A nanobody against a glycosyltransferase

The surface that this nanobody covered on its target, a glycosyltransferase, was built from helices, a strand and a proline-containing loop near the C-terminus. It offered aromatic side chains as well as charged ones.

Target sequence: MKNNGFVYVASKHKEFINAARFSANSLRDHWPEANITLYTHNDWVAESDNTLFNNIITKDVPNHKRAKLWALDKTPYELTCYIDCDTYIIHDDIKEIFNQHDYDSDISLTKARRYAASIESKFKGGELTDHCGLFIYNNKNHTLNFMKQWWLLYCKQDKGEWIWDTELYPEYLRKWDMWTYWWLQNKTEHKIKRSYFPHPDARWNFIYVYDKKELDESEAVIIHQPVPRKN

Starting nanobody: QVQLVETGGGLVQPGGSLKLSCAASGSLSGLLTMGWYRQAPGKQRELVATMFTWGTIESEDSVKGRFTISRDNAKNTVYLQMNSLKPEDTAVYYCNAVIIRRGRHDYWGQGTQVTVSS

This is the structural model for those sequences.
């Protein structure tokens, strides 16, 4: 049996551990034997969590909205599926998710969406193309180094300590971990080989407002929390 | 099976307030959301406000600031506090529960009428 597994990270707001529990329960409904690791805070853990998650890690977990980035290089798995807490699984094909990874690549992702046209994904210096709420990555040294650099640079980004050319890269990018990812992939030596999930990749990261227009919900495997409706 | 019973509808003048209640019975294992939809005459049913089991709230823009959703977990009851009511809020209001258990399952109440007229 391969040492493949799922990683959830719940930090900053207690509602995230409840979301992680909901998502992980839906995962168990379809794949009872899945390996699931939770990074969270000790005082949030309940006894029932020990039957839901194979591993619960609480040591040194930052109280941070992007603690997920801190956790990525600490994975116990050879192949890891990172999954946001605000998801749920509705399809037995979840058992095939690791077969969607291109093993010649270091990371497999789904494509970014145009967030209801309220977010500028295109900018003078480039475009954000990769969704960072669900991805599969290997544990090769250079891949784990990328994950470590992602956390370290994001911390500088979040604190305002990373200064960049705002004519090319607008200041609104500062709030996004997708911006940090893009920079590491496109502007540094830390880049890793990426691939996308097979078409239609929306099966594996289904975002209602975008994907229901092109894909029937019954074909989805993982549903990401619906984006609030805007007119 | 889940059964939903709405109460609290009625006739109210513009600018008035109402509080709707929805009591749920049956198994709520796998509950994703509980919330409120409405259907005005000649229109499609639309989301008003819903609450995810982990506390996140989604609501229609036209009711933000006027309507507040809340839940009493001990009573398995969701409430909709409706303030500053307008004639365009006139509709049948339906309670909805979504259960995720090997797929999505929607449960609906029978609805309660809200009429806003002078």
């Amino acid at each position: 049996m391969k040492n493949n597994g799922f990683v959830y990270v719940a930090s900053k707001h207690k509602e995230f551990i409840n979301a992680a529990r909901f998502s992980a329960n839906s995962l168990r409904d379809h794949w009872p034997e899945a390996n699931i690791t939770l990074y969270t805070h000790n005082d949030w853990v309940a006894e029932s969590d020990n039957t839901l998650f194979n591993n619960i890690i609480t040591k040194d977990v930052p109280n941070h909205k992007r603690a997920k980035l801190w956790a990525l290089d600490k994975t116990p798995y050879e192949l890891t599926c990172y999954i946001d807490c605000d998801t749920y699984i509705i399809h037995d094909d979840i058992k095939e998710i690791f077969n969607q990874h291109d093993y010649d690549s270091d990371i497999s992702l789904t494509k970014a969406r145009r967030y209801a046209a309220s977010i500028e994904s295109k900018f003078k210096g480039g475009e954000l193309t990769d969704h960072c709420g669900l991805f599969i990555y290997n544990n090769k040294n250079h891949t784990l180094n990328f994950m470590k650099q992602w956390w370290l640079l994001y911390c500088k980004q979040d604190k305002g300590e990373w200064i960049w050319d705002t004519e090319l890269y607008p200041e609104y990018l500062r709030k996004w971990d997708m911006w940090t990812y893009w920079w590491l992939q496109n502007k540094t030596e830390h880049k890793i080989k990426r691939s996308y999930f097979p078409h239609p990749d929306a099966r594996w990261n289904f975002i209602y407002v975008y994907d229901k227009k092109e894909l029937d919900e019954s074909e989805a495997v993982i549903i990401h929390q619906p984006v609030p409706r805007k007119n | 099976q889940v059964q939903l019973v709405e109460t609290g509808g009625g006739l109210v003048q513009p600018g008035g307030s109402l509080k709707l209640s929805c009591a749920a019975s049956g198994s709520l294992s796998g509950l994703l959301t509980m919330g409120w939809y409405r259907q005005a005459p000649g229109k499609q049913r639309e989301l008003v406000a819903t609450m995810f089991t982990w506390g996140t709230i989604e609501s229609e823009d036209s009711v933000k600031g006027r309507f507040t959703i809340s839940r009493d977990n001990a009573k398995n009851t969701v409430y909709l506090q409706m303030n500053s009511l307008k004639p365009e809020d006139t509709a049948v209001y339906y309670c909805n529960a979504v259960i995720i258990r090997r797929g999505r399952h929607d449960y609906w109440g029978q609805g309660t009428q809200v009429t806003v007229s002078s």

All structures and outcomes described here were computed, not measured, and real binding may differ. Residues are numbered sequentially along each chain, not by an antibody scheme.

At the start, binder residues L32 in CDR1, T53 and W54 in CDR2, and I100 in CDR3 surrounded target F22. Binder F52 lay against target P226, while binder E60, R101 and R102 formed salt bridges with target R229, D29 and D92, respectively. Each design was made from, and compared with, the best one so far, called the parent.

The first design carried R104Y in CDR3, where the arginine had hydrogen-bonded to target Y208. Predicted affinity fell sharply. The variant could not be placed reliably on the target, so no new contacts were available to explain the loss.

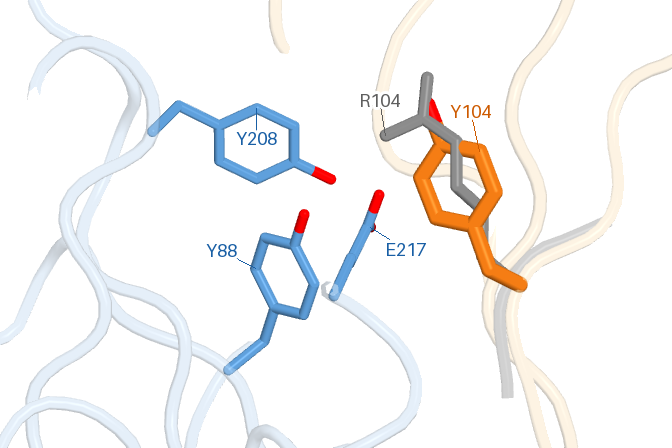
R104Y overlaid on the parent's pose, with the old side chain in gray, the new one in orange, and target Y88, Y208 and E217 in blue. These views use one predicted model apiece and draw its polar contacts as dashes; the description keeps to bonds found in a majority of the models.

I100L altered the CDR3 residue that rested against target F22 and Y88. This design underperformed badly in silico and had no dependable binding mode. Since leucine matches isoleucine in size and is similarly hydrophobic, the position of the branch probably mattered.

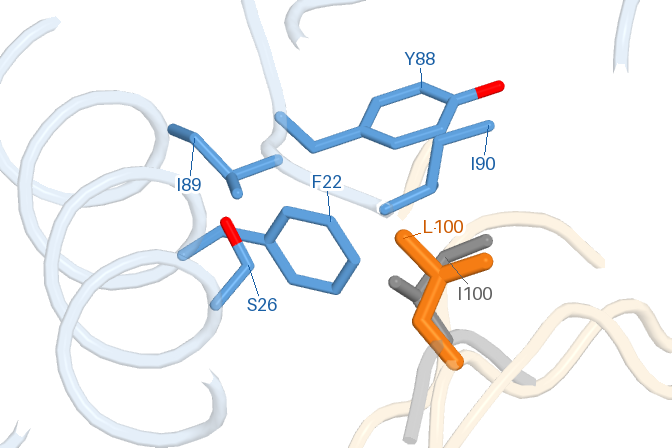
I100L overlaid on the parent's pose, near target F22, Y88 and I90.

In CDR2, F52W enlarged the ring that lay on target P226. The replacement was computed to be roughly neutral and was not kept. The nanobody shifted, bringing the tryptophan against target Q225, V227 and P228. Binder W54 and T56 gained contact with the same loop, while binder T53 left target F22, so gains and losses may have cancelled.

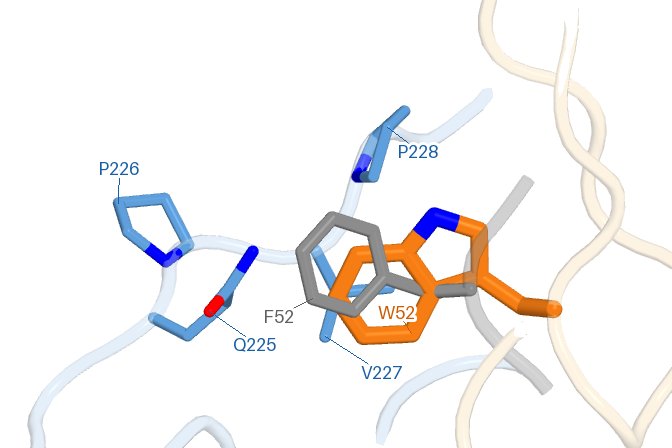
F52W beside target Q225, P226, V227 and P228.

L32I/W54L changed two residues bordering target F22. The leucine had also touched target Y88, and the tryptophan had covered target N18 and A19. Predicted affinity dropped steeply, and no convincing complex emerged. Leucine may have been too small to replace the indole on the helix, although neither replacement was tested alone.

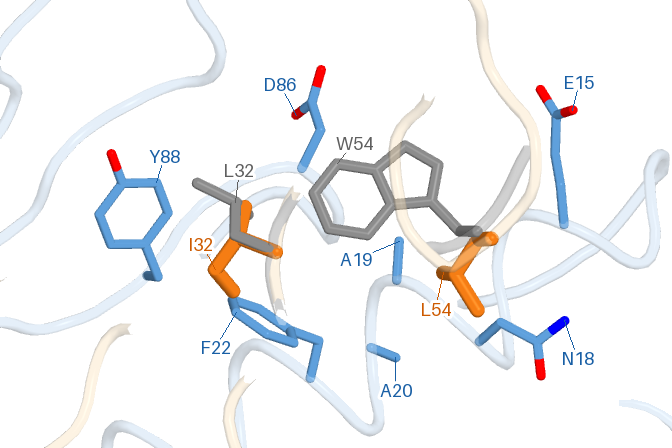
L32I/W54L overlaid on the parent's pose, with target N18, A19, F22 and Y88.

In T53L/R101G/D106E, the threonine had touched target F22, the arginine had paired with target D29, and the aspartate had lacked a regular partner. The combination was computed to be strongly unfavorable, and its placement was uncertain. Crowding near the target ring, loss of the salt bridge and a more flexible CDR3 were all possible causes.

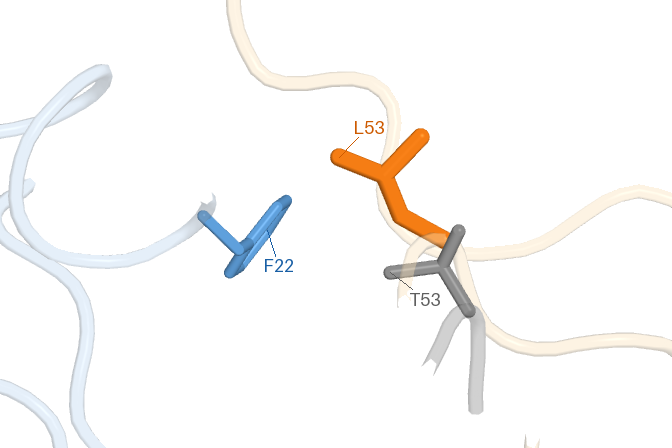
T53L next to target F22.

E58R reversed the charge of a CDR2 residue that only grazed target Q225 and P228. Predicted affinity was essentially unchanged, and the parent stayed. The arginine leaned on target P228, and binder framework residue L47 met target K230 through packing and a hydrogen bond between backbones. These added contacts brought no evident benefit.

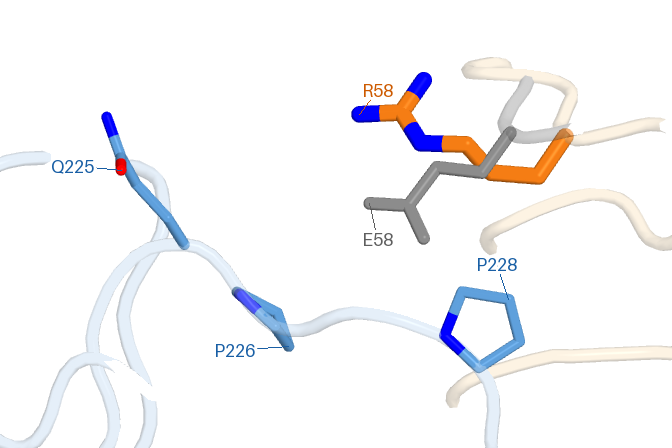
E58R near target Q225, P226 and P228.

L31R replaced a CDR1 leucine at the very edge of target F22. The design fell far short of the parent in silico, with no well-defined position on the target. So marginal a contact hardly explained the result, and the leucine may instead have supported the shape of CDR1.

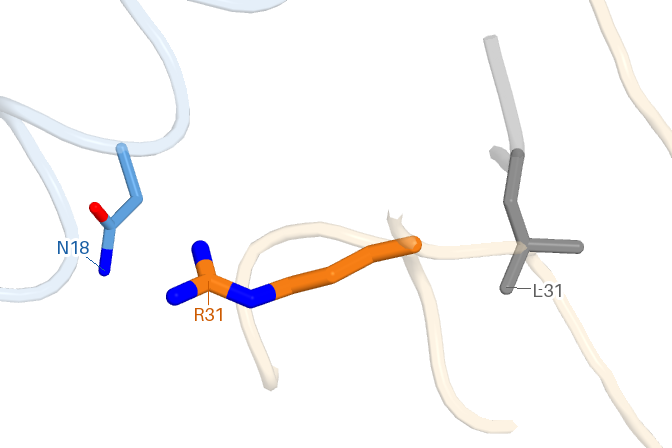
L31R overlaid on the parent's pose, near target N18.

F52R/R102G/R104T spanned CDR2 and CDR3. Binder F52 had covered target P226, binder R102 had engaged target D92 and the backbone of D29, and binder R104 had bonded to target Y208. A large fall in predicted affinity followed, and the complex could not be modelled reliably. Packing and polar groups had been changed together, so their shares in the loss remained unknown.

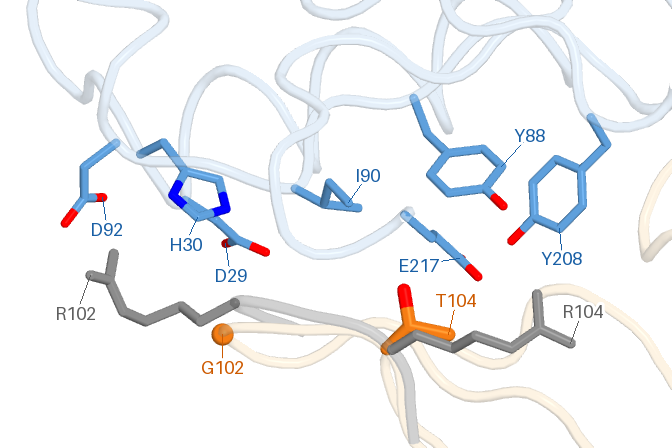
R102G and R104T overlaid on the parent's pose, with target D29, H30, D92 and Y208.

I100N put a polar amide where isoleucine had met target F22 and Y88. It was computed to be highly unfavorable and yielded no trustworthy structure of the complex. Taken with I100L, this suggested that the site favored both the nonpolar character and the particular shape of isoleucine.

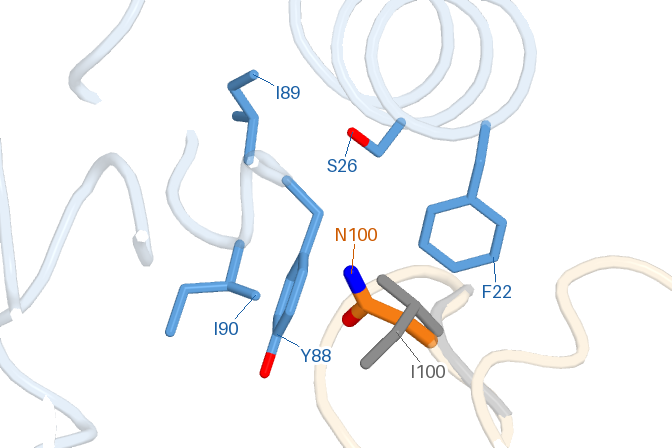
I100N overlaid on the parent's pose, among target F22, S26, Y88 and I90.

E58Y/H105Y replaced the glutamate that skimmed target Q225 and P228, along with a CDR3 histidine that had no lasting target contact. This design outperformed the parent in silico and took its place. Binder Y58 lay against target V227 and P228, whereas binder Y105 found no steady partner. The contacts of binder L47 with target K230 appeared again, and binder D106 formed a salt bridge with target R229. Aromatic rings pack well on proline, which made Y58 a plausible source of the gain, but its effect was not isolated.

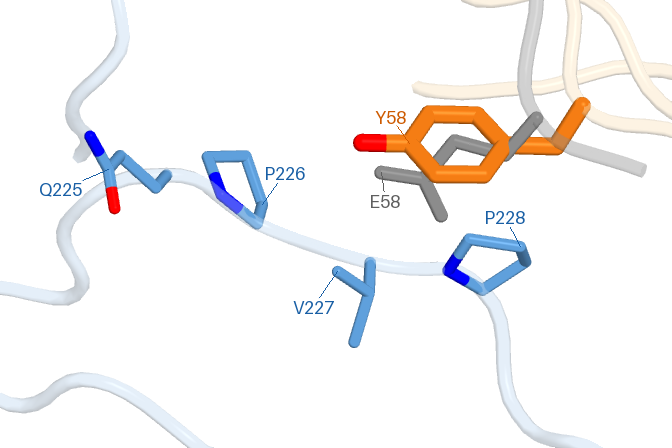
E58Y beside target Q225, P226, V227 and P228.

On this new parent came T50V/T56R/G103N. In CDR2, T50 had touched target P228 and T56 had made no consistent contact, while G103 in CDR3 had brushed target I90. Predicted affinity rose, and all three replacements were carried forward. Their own contacts stayed much the same, but binder R102 gained a backbone hydrogen bond to target H30. A subtle adjustment of CDR3 was possible, though the contacts did not identify the replacement responsible.

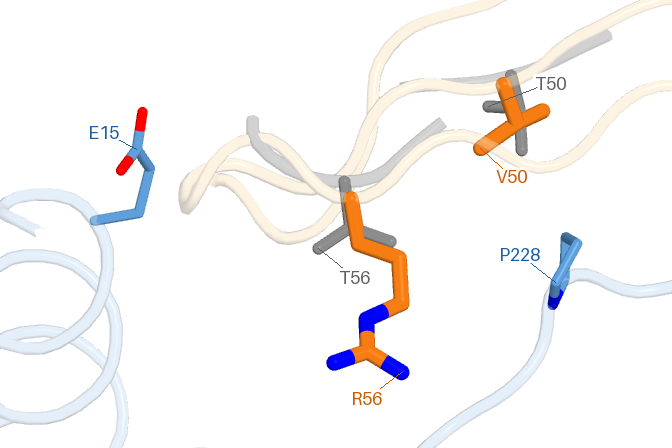
T50V and T56R with target E15 and P228.

L31F/L32V/G55P changed the leucine on the fringe of target F22, its neighbor resting on target F22 and Y88, and a CDR2 glycine with no stable target contact. The design underperformed by a wide margin in silico, and its orientation on the target was unresolved. Valine may have been too short, phenylalanine too bulky, or proline incompatible with the CDR2 turn.

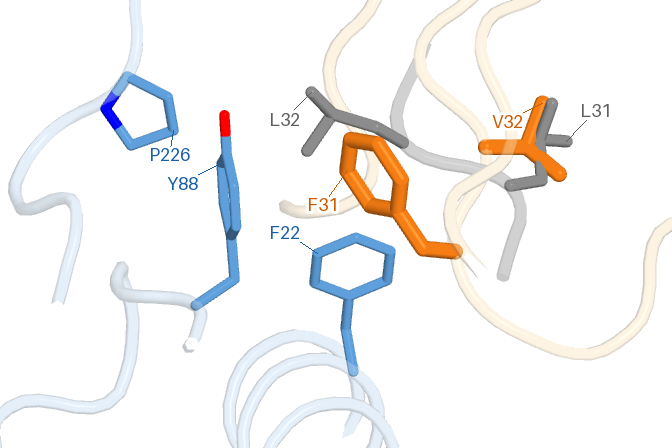
L31F and L32V overlaid on the parent's pose, with target F22, Y88 and P226.

R104Y was then made in the current parent, where the arginine lay against target R229 despite their like charges. Predicted affinity fell, though less severely than in the first design. The tyrosine contacted target E217 and I223, and binder R102 lost a backbone hydrogen bond to target D29. Removing an apparent repulsion had not helped, perhaps because the arginine also positioned CDR3 or complemented nearby acidic groups.

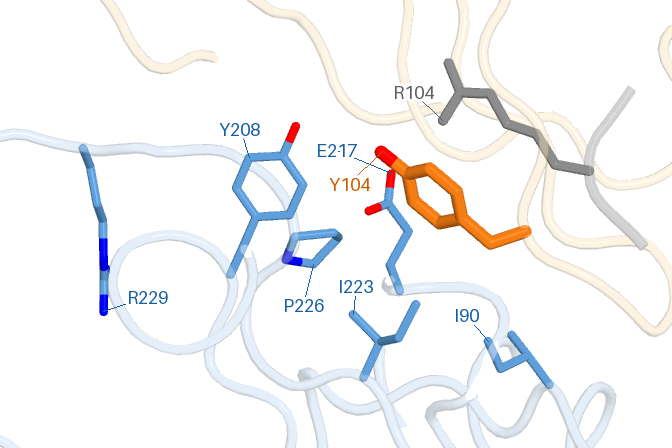
R104Y among target Y208, E217, I223 and R229.

V50T restored threonine where valine had been in contact with target P228. The reversal was computed to be favorable and was kept. Threonine touched the same proline, binder I100 gained contact with target I90, and binder R102 lost a backbone hydrogen bond to target D29, so that loss alone was unlikely to explain the preceding result. The two side chains have similar shapes, which suggested that the hydroxyl suited this site better than a methyl group. The earlier gain therefore probably came from T56R, G103N or both.

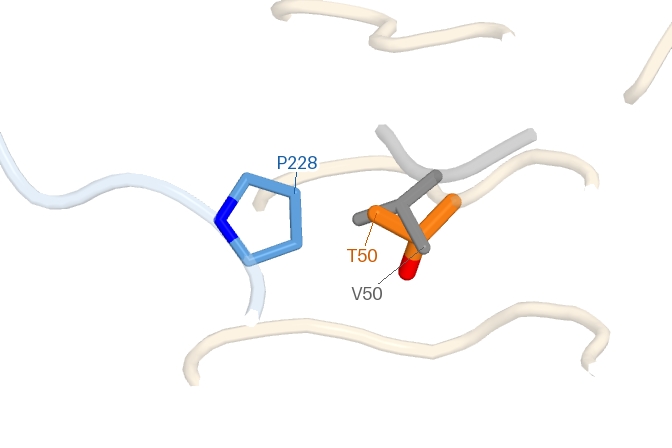
V50T against target P228.

This design was the best overall. It carried T56R/E58Y/G103N/H105Y, far outperformed the starting nanobody in silico, and had a confidently predicted interface.

Final nanobody: QVQLVETGGGLVQPGGSLKLSCAASGSLSGLLTMGWYRQAPGKQRELVATMFTWGRIYSEDSVKGRFTISRDNAKNTVYLQMNSLKPEDTAVYYCNAVIIRRNRYDYWGQGTQVTVSS

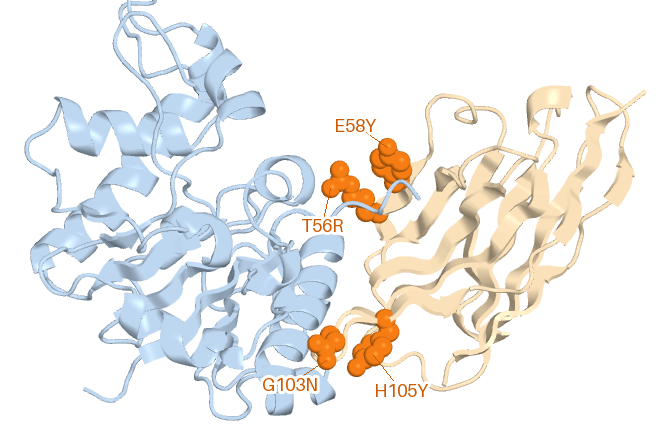
The whole final complex, with the target in pale blue, the binder in pale orange and the side chains that differ from the start as orange spheres.

The predictions favored a binder that kept a close fit around target F22 and Y88, supplied by binder L32, T53, W54 and I100. The evidence was clearest for isoleucine at position 100, since the others were changed only in combinations. Along target P226 to P228 they favored aromatic side chains, with phenylalanine or tryptophan at binder position 52 and tyrosine at 58, the latter tested together with Y105. Threonine was preferred to valine at position 50. Binder framework residues Y37, Q44 and L47 extended this contact through target N231. In CDR3, the favored designs retained R102 against target D29, H30 and D92, and retained R104 even beside target R229.

The changes to avoid, as far as the predictions went, were leucine or asparagine at binder position 100, arginine at 31, tyrosine at 104, and combinations that reshaped the cluster around target F22 or exchanged CDR3 arginines for glycine. Predicted affinity improved when that cluster was left intact and the replacements lay around it.